# Reading the interface of a minibinder and a CheW-like protein

The starting design is a 65-residue minibinder that lays a short strand and a helix against its target, a CheW-like domain-containing protein from Bacillaceae. All structures and outcomes here are computed predictions, not laboratory measurements.

Target sequence: MFLMESTKNLTLNKQEYVVFELSDEYYCVKIDTLDKIIPTPLIRKVPNLPKYISGIIDFEEQIVPIIDLKERMKLPKTSGTEDFVLLFEHNDKLIGILADSIFELKETDVPPKKEFTYVSEHVRIFSDGTIRMDDKHFNKDRDSSEELVILLSIKKIYDIFKRELINNGTE

Starting design: VIDFPGKNGKTKKEGRMERMSAADRELVRDLRRLEYTATTDEDLQVIVLSIFDPRVIEAWRRRNQ

This is the structural model for those sequences.
């Protein structure tokens, strides 16, 4: 009995995230939702779609839409180079999200903090909370509010864009 | 390029087709055919909207109205 309970303590109960940048702020997604990270290829514009659809790429013989979250979340567009695309699988199709940089792969056993009000509504609606940038070591002397990473939900992104695309038909 | 393997060792595509309704299978066939033949901006719009679907965003907004 005790040995089995002891082995539970040896099992790391960690969640893995990919941390990336948008407009000099840190964001993350759960690694489980991510298919690939690629350098940003040439993006072909497609007219008559919402501005947050940056265009498409041809990836592995699939046409993949590329989402500009800076546009939708009203983030500053003057910083960052959008050098990477995070590819996610949804309904057996790929969608891509632009990122300025890939910062790290992060593991933590600390669950996301669900409540946060430090960001605009345009960002919060896509989020499942925050995690800490540095959760294993002694705190630095910096302002801890700047050490938080906003966890984005691919499901919320999908559901909100779907709703917006449908509702925009009343115009 | 950084790969993140799928959760399922078998191909995701094979399992998906087996669980779909007949109407859903027909839609997937039509969209796959469109991807193969797509050459116009409107074709590409339909392919993008199909990711989000509902009825490929309401018959592509009533034919672009």
């Amino acid at each position: 009995m005790f040995l089995m309970e002891s082995t539970k303590n040896l099992t790391l109960n960690k969640q893995e995230y990919v941390v990336f940048e948008l407009s000099d702020e840190y964001y993350c997604v759960k690694i489980d939702t991510l298919d690939k990270i690629i350098p940003t290829p040439l993006i072909r514009k497609v007219p008559n779609l919402p501005k947050y659809i940056s265009g498409i790429i041809d990836f592995e013989e699939q046409i993949v839409p590329i989402i500009d979250l800076k546009e939708r979340m009203k983030l500053p567009k003057t910083s960052g180079t959008e050098d990477f695309v995070l590819l996610f699988e949804h309904n057996d199709k790929l969608i891509g999200i632009l990122a300025d940089s890939i910062f790290e792969l992060k593991e933590t056993d600390v669950p996301p903090k669900k409540e946060f009000t430090y960001v605009s509504e345009h960002v919060r609606i896509f989020s499942d909370g925050t995690i800490r940038m540095d959760d294993k070591h002694f705190n630095k002397d910096r302002d801890s509010s700047e050490e938080l990473v906003i966890l984005l939900s691919i499901k919320k992104i999908y559901d909100i864009f779907k709703r917006e695309l449908i509702n925009n038909g009343t115009e | 390029v950084i790969d993140f393997p799928g959760k399922n060792g078998k191909t995701k595509k094979e399992g998906r087709m087996e669980r779909m309704s007949a109407a859903d299978r027909e839609l997937v066939r039509d969209l796959r055919r469109l991807e193969y033949t797509a050459t116009t901006d409107e074709d590409l719009q339909v392919i993008v909207l199909s990711i989000f679907d509902p009825r490929v965003i309401e018959a592509w907004r009533r034919r672009n109205q």

The binder's strand pairs with a target strand through backbone hydrogen bonds, from Ile2 to target Ile37 and from Phe4 to target Asp35. Its first helix forms salt bridges with target Glu89 and Asp92. Its third helix presents Leu44, Ile47, Val48, Leu49, Ile51 and Phe52 to a largely hydrophobic surface, and its fourth reaches toward the target's C-terminus.

Each variant is made from the baseline, meaning the best design so far, and edits always refer to the binder.

## 1. p.Ala38Leu and p.Arg61Phe

How does the variant with p.Ala38Leu and p.Arg61Phe compare with the baseline in predicted affinity?

Result: It falls short, and neither edit is kept. In the baseline, binder Arg61 hydrogen-bonds from the fourth helix to the backbone of target Leu165 and Asn168, while the binder's loop residue Ala38 has no stable contact. Phenylalanine cannot make those bonds, which may matter, but the variant cannot be placed reliably and either edit could be responsible.

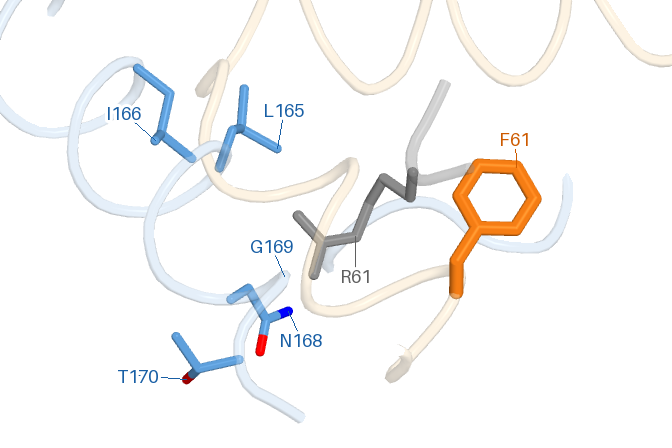
The p.Arg61Phe site, with the variant laid onto the baseline pose, shows the old side chain in gray, the new in orange, and target Leu165, Ile166, Asn168, Gly169 and Thr170 in blue. Only one of the repeated predictions is pictured each time, with dashes for its possible hydrogen bonds; the discussion ignores those that don't recur across predictions.

## 2. p.Phe4Trp

Is p.Phe4Trp harmful or helpful?

Result: Neither, the prediction suggests, so Phe4 stays. This binder strand residue nestles among target Val18, Ile31 and Leu34 through Ile37. The larger tryptophan holds no lasting contact, and binder Asp3 loses its salt bridge to target Lys36, although binder Ile51 gains a backbone hydrogen bond to target Tyr158. The contacts do not explain why such losses cost so little.

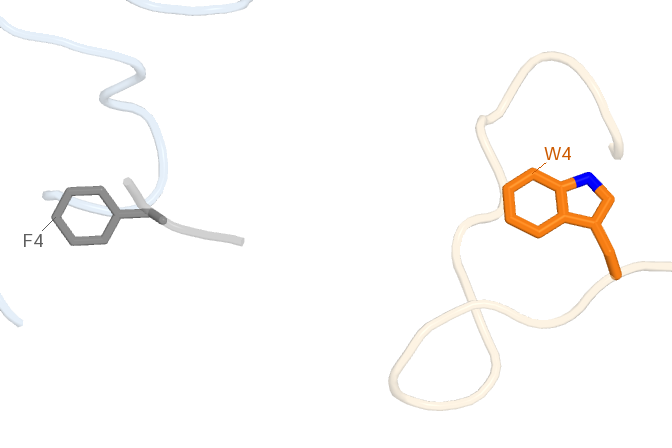
The p.Phe4Trp site, with the old binder laid onto the new pose, has no target residue near enough to draw.

## 3. p.Val1Trp

Does p.Val1Trp leave binding unchanged?

Result: Yes, predicted binding is about the same, and the baseline stands. Val1, at the binder's tip, rests against target Ile38, whereas tryptophan finds no consistent partner. That terminal contact probably contributes little.

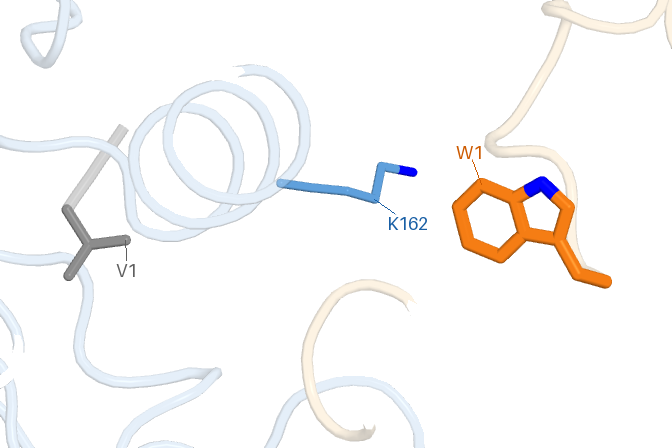
The p.Val1Trp site appears with target Lys162, the old binder laid onto the new pose.

## 4. p.Lys12Tyr and p.Phe52Leu

Should we expect p.Lys12Tyr with p.Phe52Leu to leave binding intact, or change it?

Result: The pair leaves predicted binding intact and is not carried forward. In the first helix, binder position 12 trades a salt bridge with target Glu89 for contact with target Asp35. Binder Leu52 keeps phenylalanine's contacts with target Tyr158, Lys162 and Leu165, loses Phe161, and adds a backbone hydrogen bond to Tyr158. The pose shifts, and binder Arg16 gains salt bridges to target Asp35 and Glu89, perhaps offsetting the losses.

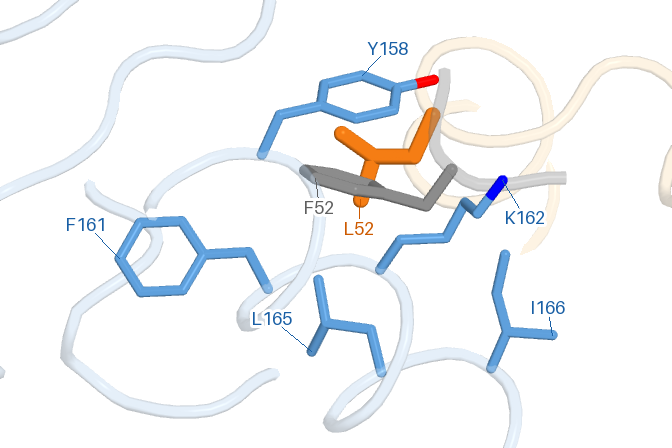
The p.Phe52Leu site is shown with target Tyr158, Phe161, Lys162, Leu165 and Ile166.

## 5. p.Glu35Gly and p.Asp41Gly

How does predicted affinity with p.Glu35Gly and p.Asp41Gly compare with that of the baseline?

Result: It is lower, so both edits are dropped. In the baseline, binder Glu35 only grazes target Ile63 and Lys93, and binder Asp41 lies against target Pro47. The variant has no dependable placement. Glycine removes both side chains and may loosen the second and third helices, but the two effects cannot be separated.

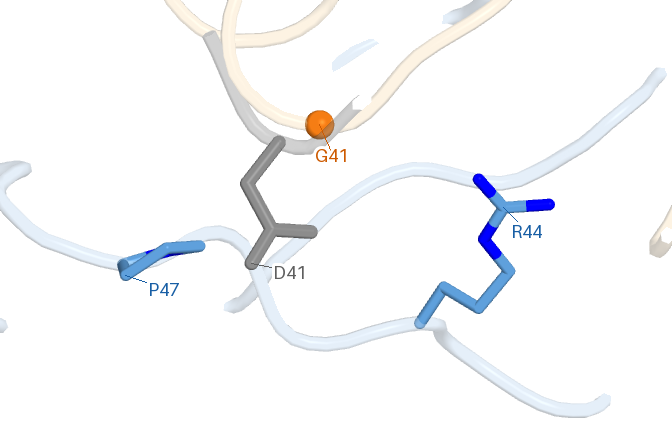
The p.Asp41Gly site is shown with target Arg44 and Pro47.

## 6. p.Asp3Ser and p.Glu26Gln

Is p.Asp3Ser with p.Glu26Gln harmful or helpful?

Result: Helpful, according to the prediction, and both edits enter the baseline. On the binder's strand, Ser3 still touches target Lys36 but gives up aspartate's salt bridge to it. Binder position 26, in the second helix, has no stable contact before or after. Each edit removes a negative charge, but the contacts do not explain the gain, and neither edit can claim it alone.

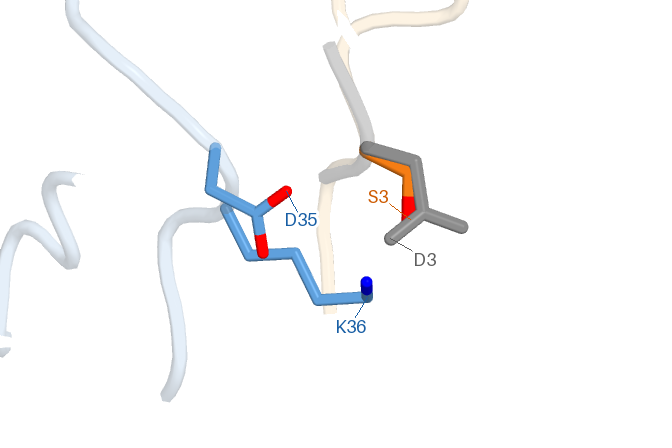
The p.Asp3Ser site is shown with target Asp35 and Lys36.

## 7. p.Ser3Glu and p.Leu44Gln

Do p.Ser3Glu and p.Leu44Gln leave binding unchanged?

Result: No, predicted binding goes down, and the baseline stands. Binder Ser3 sits against target Lys36, and binder Leu44 against target Arg44, Val46 and Ile56; the variant's contacts are too uncertain to read. Polar glutamine plausibly suits that mostly hydrophobic patch less well than leucine, though returning an acid to position 3 may also contribute.

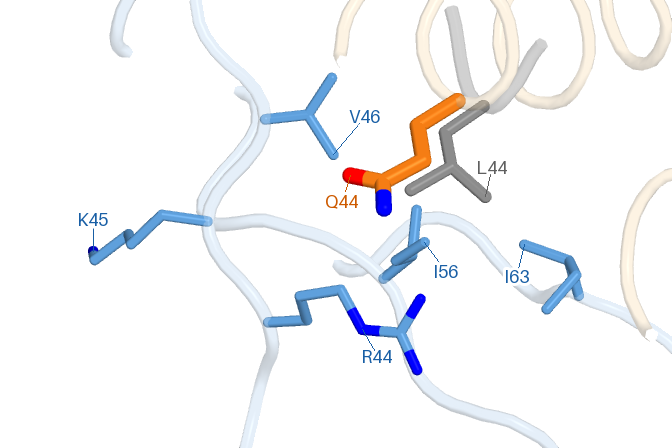
The p.Leu44Gln site is shown with target Arg44, Lys45, Val46, Ile56 and Ile63.

## 8. p.Val1Ile

Should we expect p.Val1Ile to preserve binding, or change it?

Result: It preserves predicted binding, and Val1 stays. In this baseline, valine touches target Lys36 and Ile38. Isoleucine keeps only Ile38, and binder Phe4 loses contact with target Leu105. Again, extra bulk at the binder's tip seems to offer nothing.

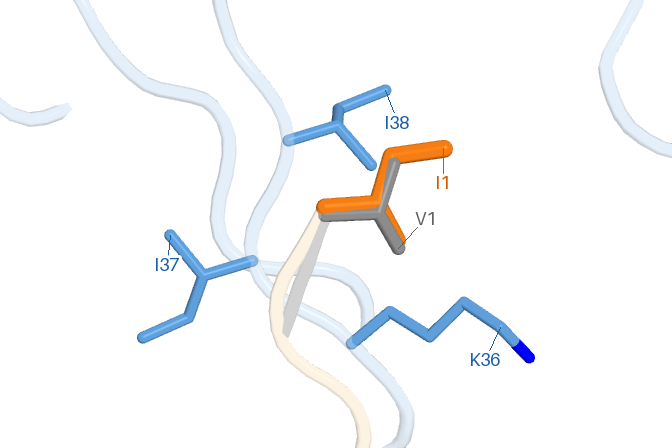
The p.Val1Ile site is shown with target Lys36, Ile37 and Ile38.

## 9. p.Lys7Ile

How does the p.Lys7Ile variant compare with the baseline in modelled affinity?

Result: It matches the baseline closely and is not adopted. Lys7, in a binder loop, leans on target Asp32 without forming a salt bridge. Isoleucine lets that contact go, which suggests it is dispensable.

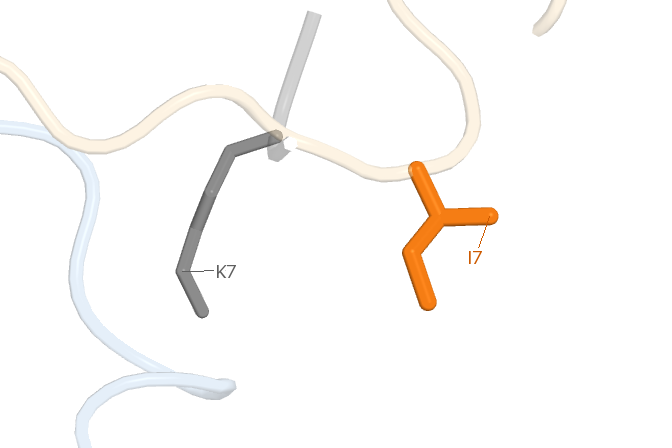
The p.Lys7Ile site, with the old binder laid onto the new pose, has no target residue within drawing range.

## 10. p.Gln45Met and p.Phe52Ser

Is p.Gln45Met with p.Phe52Ser harmful or helpful?

Result: Very harmful, by prediction, and both edits are discarded. In the baseline's third helix, Gln45 hydrogen-bonds to the backbone of target Pro47 and touches target Leu49, while Phe52 fits against target Tyr158, Phe161, Lys162 and Leu165. No trustworthy pose emerges for the variant. Methionine cannot donate that hydrogen bond, and small, polar serine cannot cover the same surface as a ring, so either loss could matter.

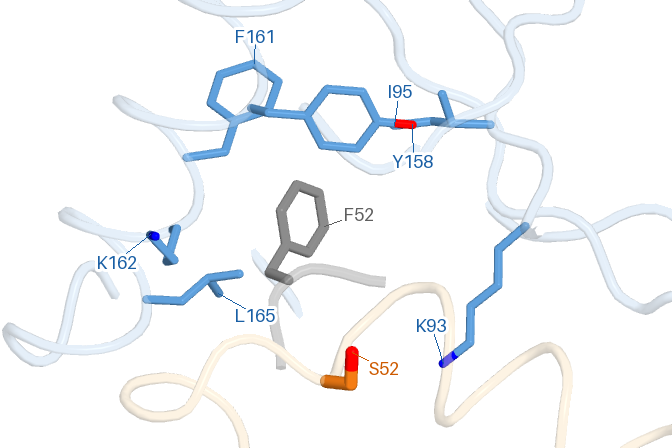
The p.Phe52Ser site, with the variant laid onto the baseline pose, is shown with target Lys93, Ile95, Tyr158, Phe161, Lys162 and Leu165.

## 11. p.Asp24Glu

Does p.Asp24Glu leave binding unchanged?

Result: No, predicted binding rises sharply, and Glu24 joins the baseline. Asp24, in the binder's second helix, has no lasting contact, while the longer glutamate approaches target Asp92. Like charges should repel, so this does not explain the gain.

The pose also shifts. Binder Ile2 now nestles against target Ile37, and binder Lys12 touches target Asp35 and hydrogen-bonds to the backbone of target Asp32. Binder Phe4, Leu44 and Val48 lose target Leu105, Ile56 and Ile53, respectively. The benefit may come from this overall reseating.

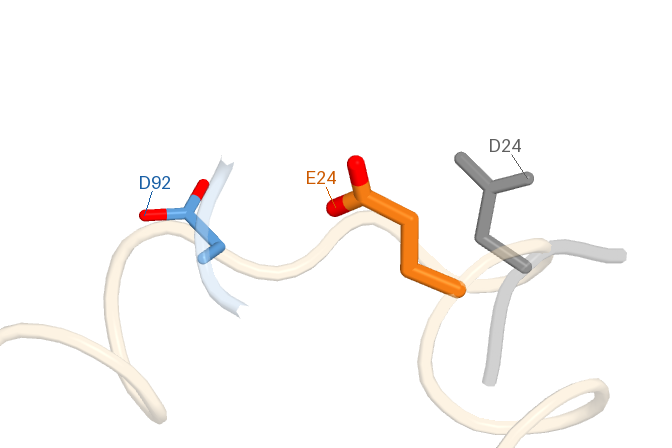
The p.Asp24Glu site appears with target Asp92, the old binder laid onto the new pose.

## 12. p.Glu24Lys and p.Gln45Met

Should we expect p.Glu24Lys with p.Gln45Met to leave binding intact, or change it?

Result: They change predicted binding greatly for the worse, and neither is kept. Binder Lys24 only brushes target Asn91, forming no salt bridge with target Asp92. Binder Met45 still meets target Leu49 but lacks glutamine's hydrogen bond, which in this baseline goes to the backbone of target Asn48. Elsewhere the binder gains contacts with target Leu49 and Lys93 and loses others with Ile37, Glu60 and Glu61. Either edit could drive the drop.

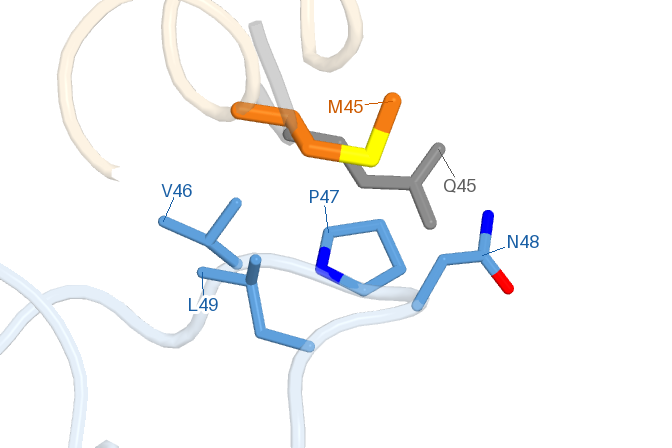
The p.Gln45Met site is shown with target Val46, Pro47, Asn48 and Leu49.

## 13. p.Asp41Ile and p.Leu49His

How does the variant with p.Asp41Ile and p.Leu49His compare with the baseline in predicted affinity?

Result: It falls short, and the baseline stands. In the binder's third helix, Ile41 retains aspartate's contact with target Pro47, while His49 keeps leucine's contact with target Leu165 but loses Ile166. Among other rearrangements, binder Arg16 loses its salt bridge to target Glu89. The more polar histidine may suit its hydrophobic neighbors poorly, though it is not tested alone.

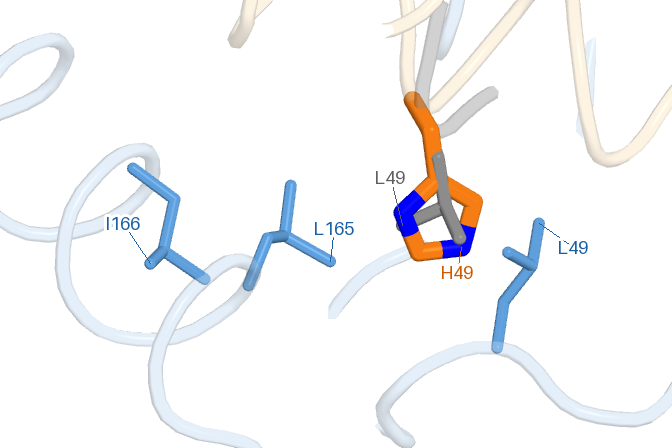
The binder's p.Leu49His site is shown with target Leu49, Leu165 and Ile166.

## 14. p.Gln45Phe

Is p.Gln45Phe harmful or helpful?

Result: Harmful, the prediction suggests, so Gln45 stays. The ring lies against target Asn48 and Leu49 but cannot reproduce glutamine's hydrogen bond to the Asn48 backbone. The pose shifts, with binder Arg32 gaining a hydrogen bond to target Gln62 and binder Arg16 losing its hold on target Asp35 and Leu94. Position 45 appears to need a hydrogen-bond donor, a reading that also fits both methionine variants.

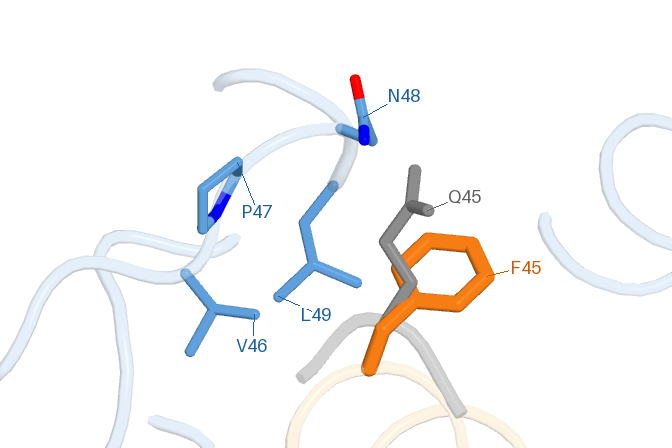
The p.Gln45Phe site is shown with target Val46, Pro47, Asn48 and Leu49.

## 15. p.Glu35Tyr

Does p.Glu35Tyr leave binding unchanged?

Result: No, predicted binding goes up by a large margin, and Tyr35 enters the baseline. Glu35, in the binder's second helix, touches target Ile63 and makes both a salt bridge and a backbone hydrogen bond with target Arg44. Tyrosine gives up the salt bridge, keeps the hydrogen bond, and spreads across target Arg44, Ile56, Asp58 and Ile63.

Nearby, binder Val28 reaches target Gln62, and binder Arg32 and Tyr36 engage target Asp58, while binder Ile51 and Phe52 lose target Ile63 and Pro65, respectively. The broad ring probably covers this partly hydrophobic patch better and helps seat the helix.

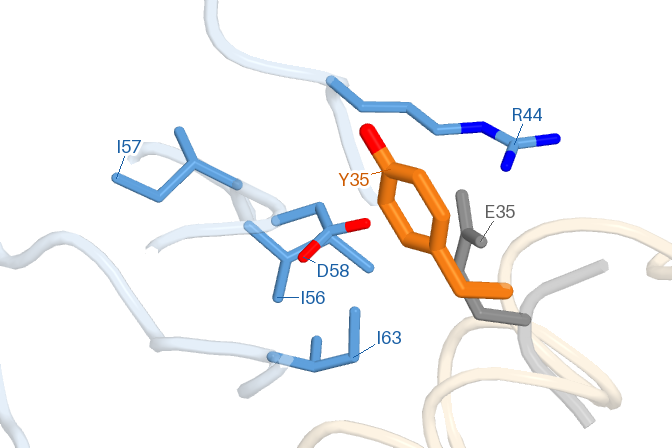
The p.Glu35Tyr site is shown with target Arg44, Ile56, Ile57, Asp58 and Ile63.

## 16. p.Asp41Val

Should we expect p.Asp41Val to leave binding intact, or change it?

Result: It leaves predicted binding intact, and Asp41 stays. Both side chains rest on target Pro47, and binder Gln45 gains a hydrogen bond to the backbone of target Asn48. The charge at binder position 41 therefore seems unnecessary.

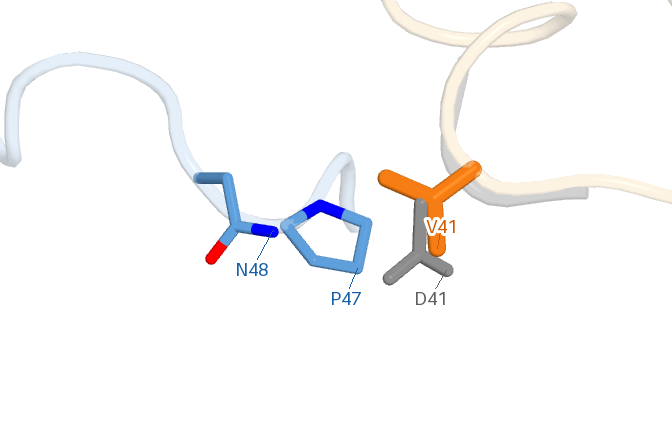
The p.Asp41Val site is shown with target Pro47 and Asn48.

## What this target wants from a binder

The best design overall is variant 15, which carries p.Asp3Ser, p.Asp24Glu, p.Glu26Gln and p.Glu35Tyr. It is predicted to bind far better than the start, with a confidently modelled interface.

Final design: VISFPGKNGKTKKEGRMERMSAAERQLVRDLRRLYYTATTDEDLQVIVLSIFDPRVIEAWRRRNQ

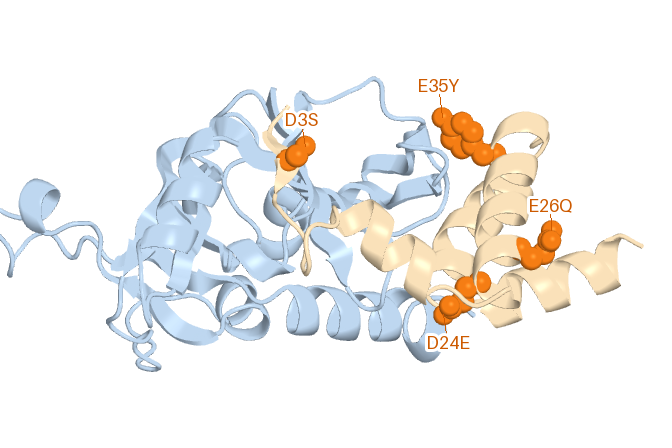
The whole final complex is shown with the target in pale blue, the binder in pale orange, and side chains that differ from the start as orange spheres.

The predictions favor a hydrophobic face on the binder's third helix, with Leu44 against target Val46, Leu49 against target Leu165 and Ile166, and Phe52 against the target stretch from Tyr158 to Ile166. Leucine appears tolerable at position 52. Alongside that face, they favor Gln45 as a donor to the target backbone.

On the second helix, they favor aromatic Tyr35 over target Ile56 and Ile63, and Glu24, whose benefit seems indirect. Neutral Ser3 and Gln26 are favored as a pair. The modelled interface also includes strand pairing through binder Ile2 and Phe4, and salt bridges from binder Arg16, Arg19 and Arg32 to the target's acidic Asp35, Glu89, Asp92 and Asp58, though these arginines are never edited.

The single edits tried at binder positions 1, 4, 7 and 41 make little difference. The predictions argue against a nonpolar replacement for Gln45. On the weaker evidence of paired edits, they also discourage polar side chains at binder positions 44, 49 and 52, lysine at 24, glycines at 35 and 41, and leucine at 38 combined with phenylalanine at 61.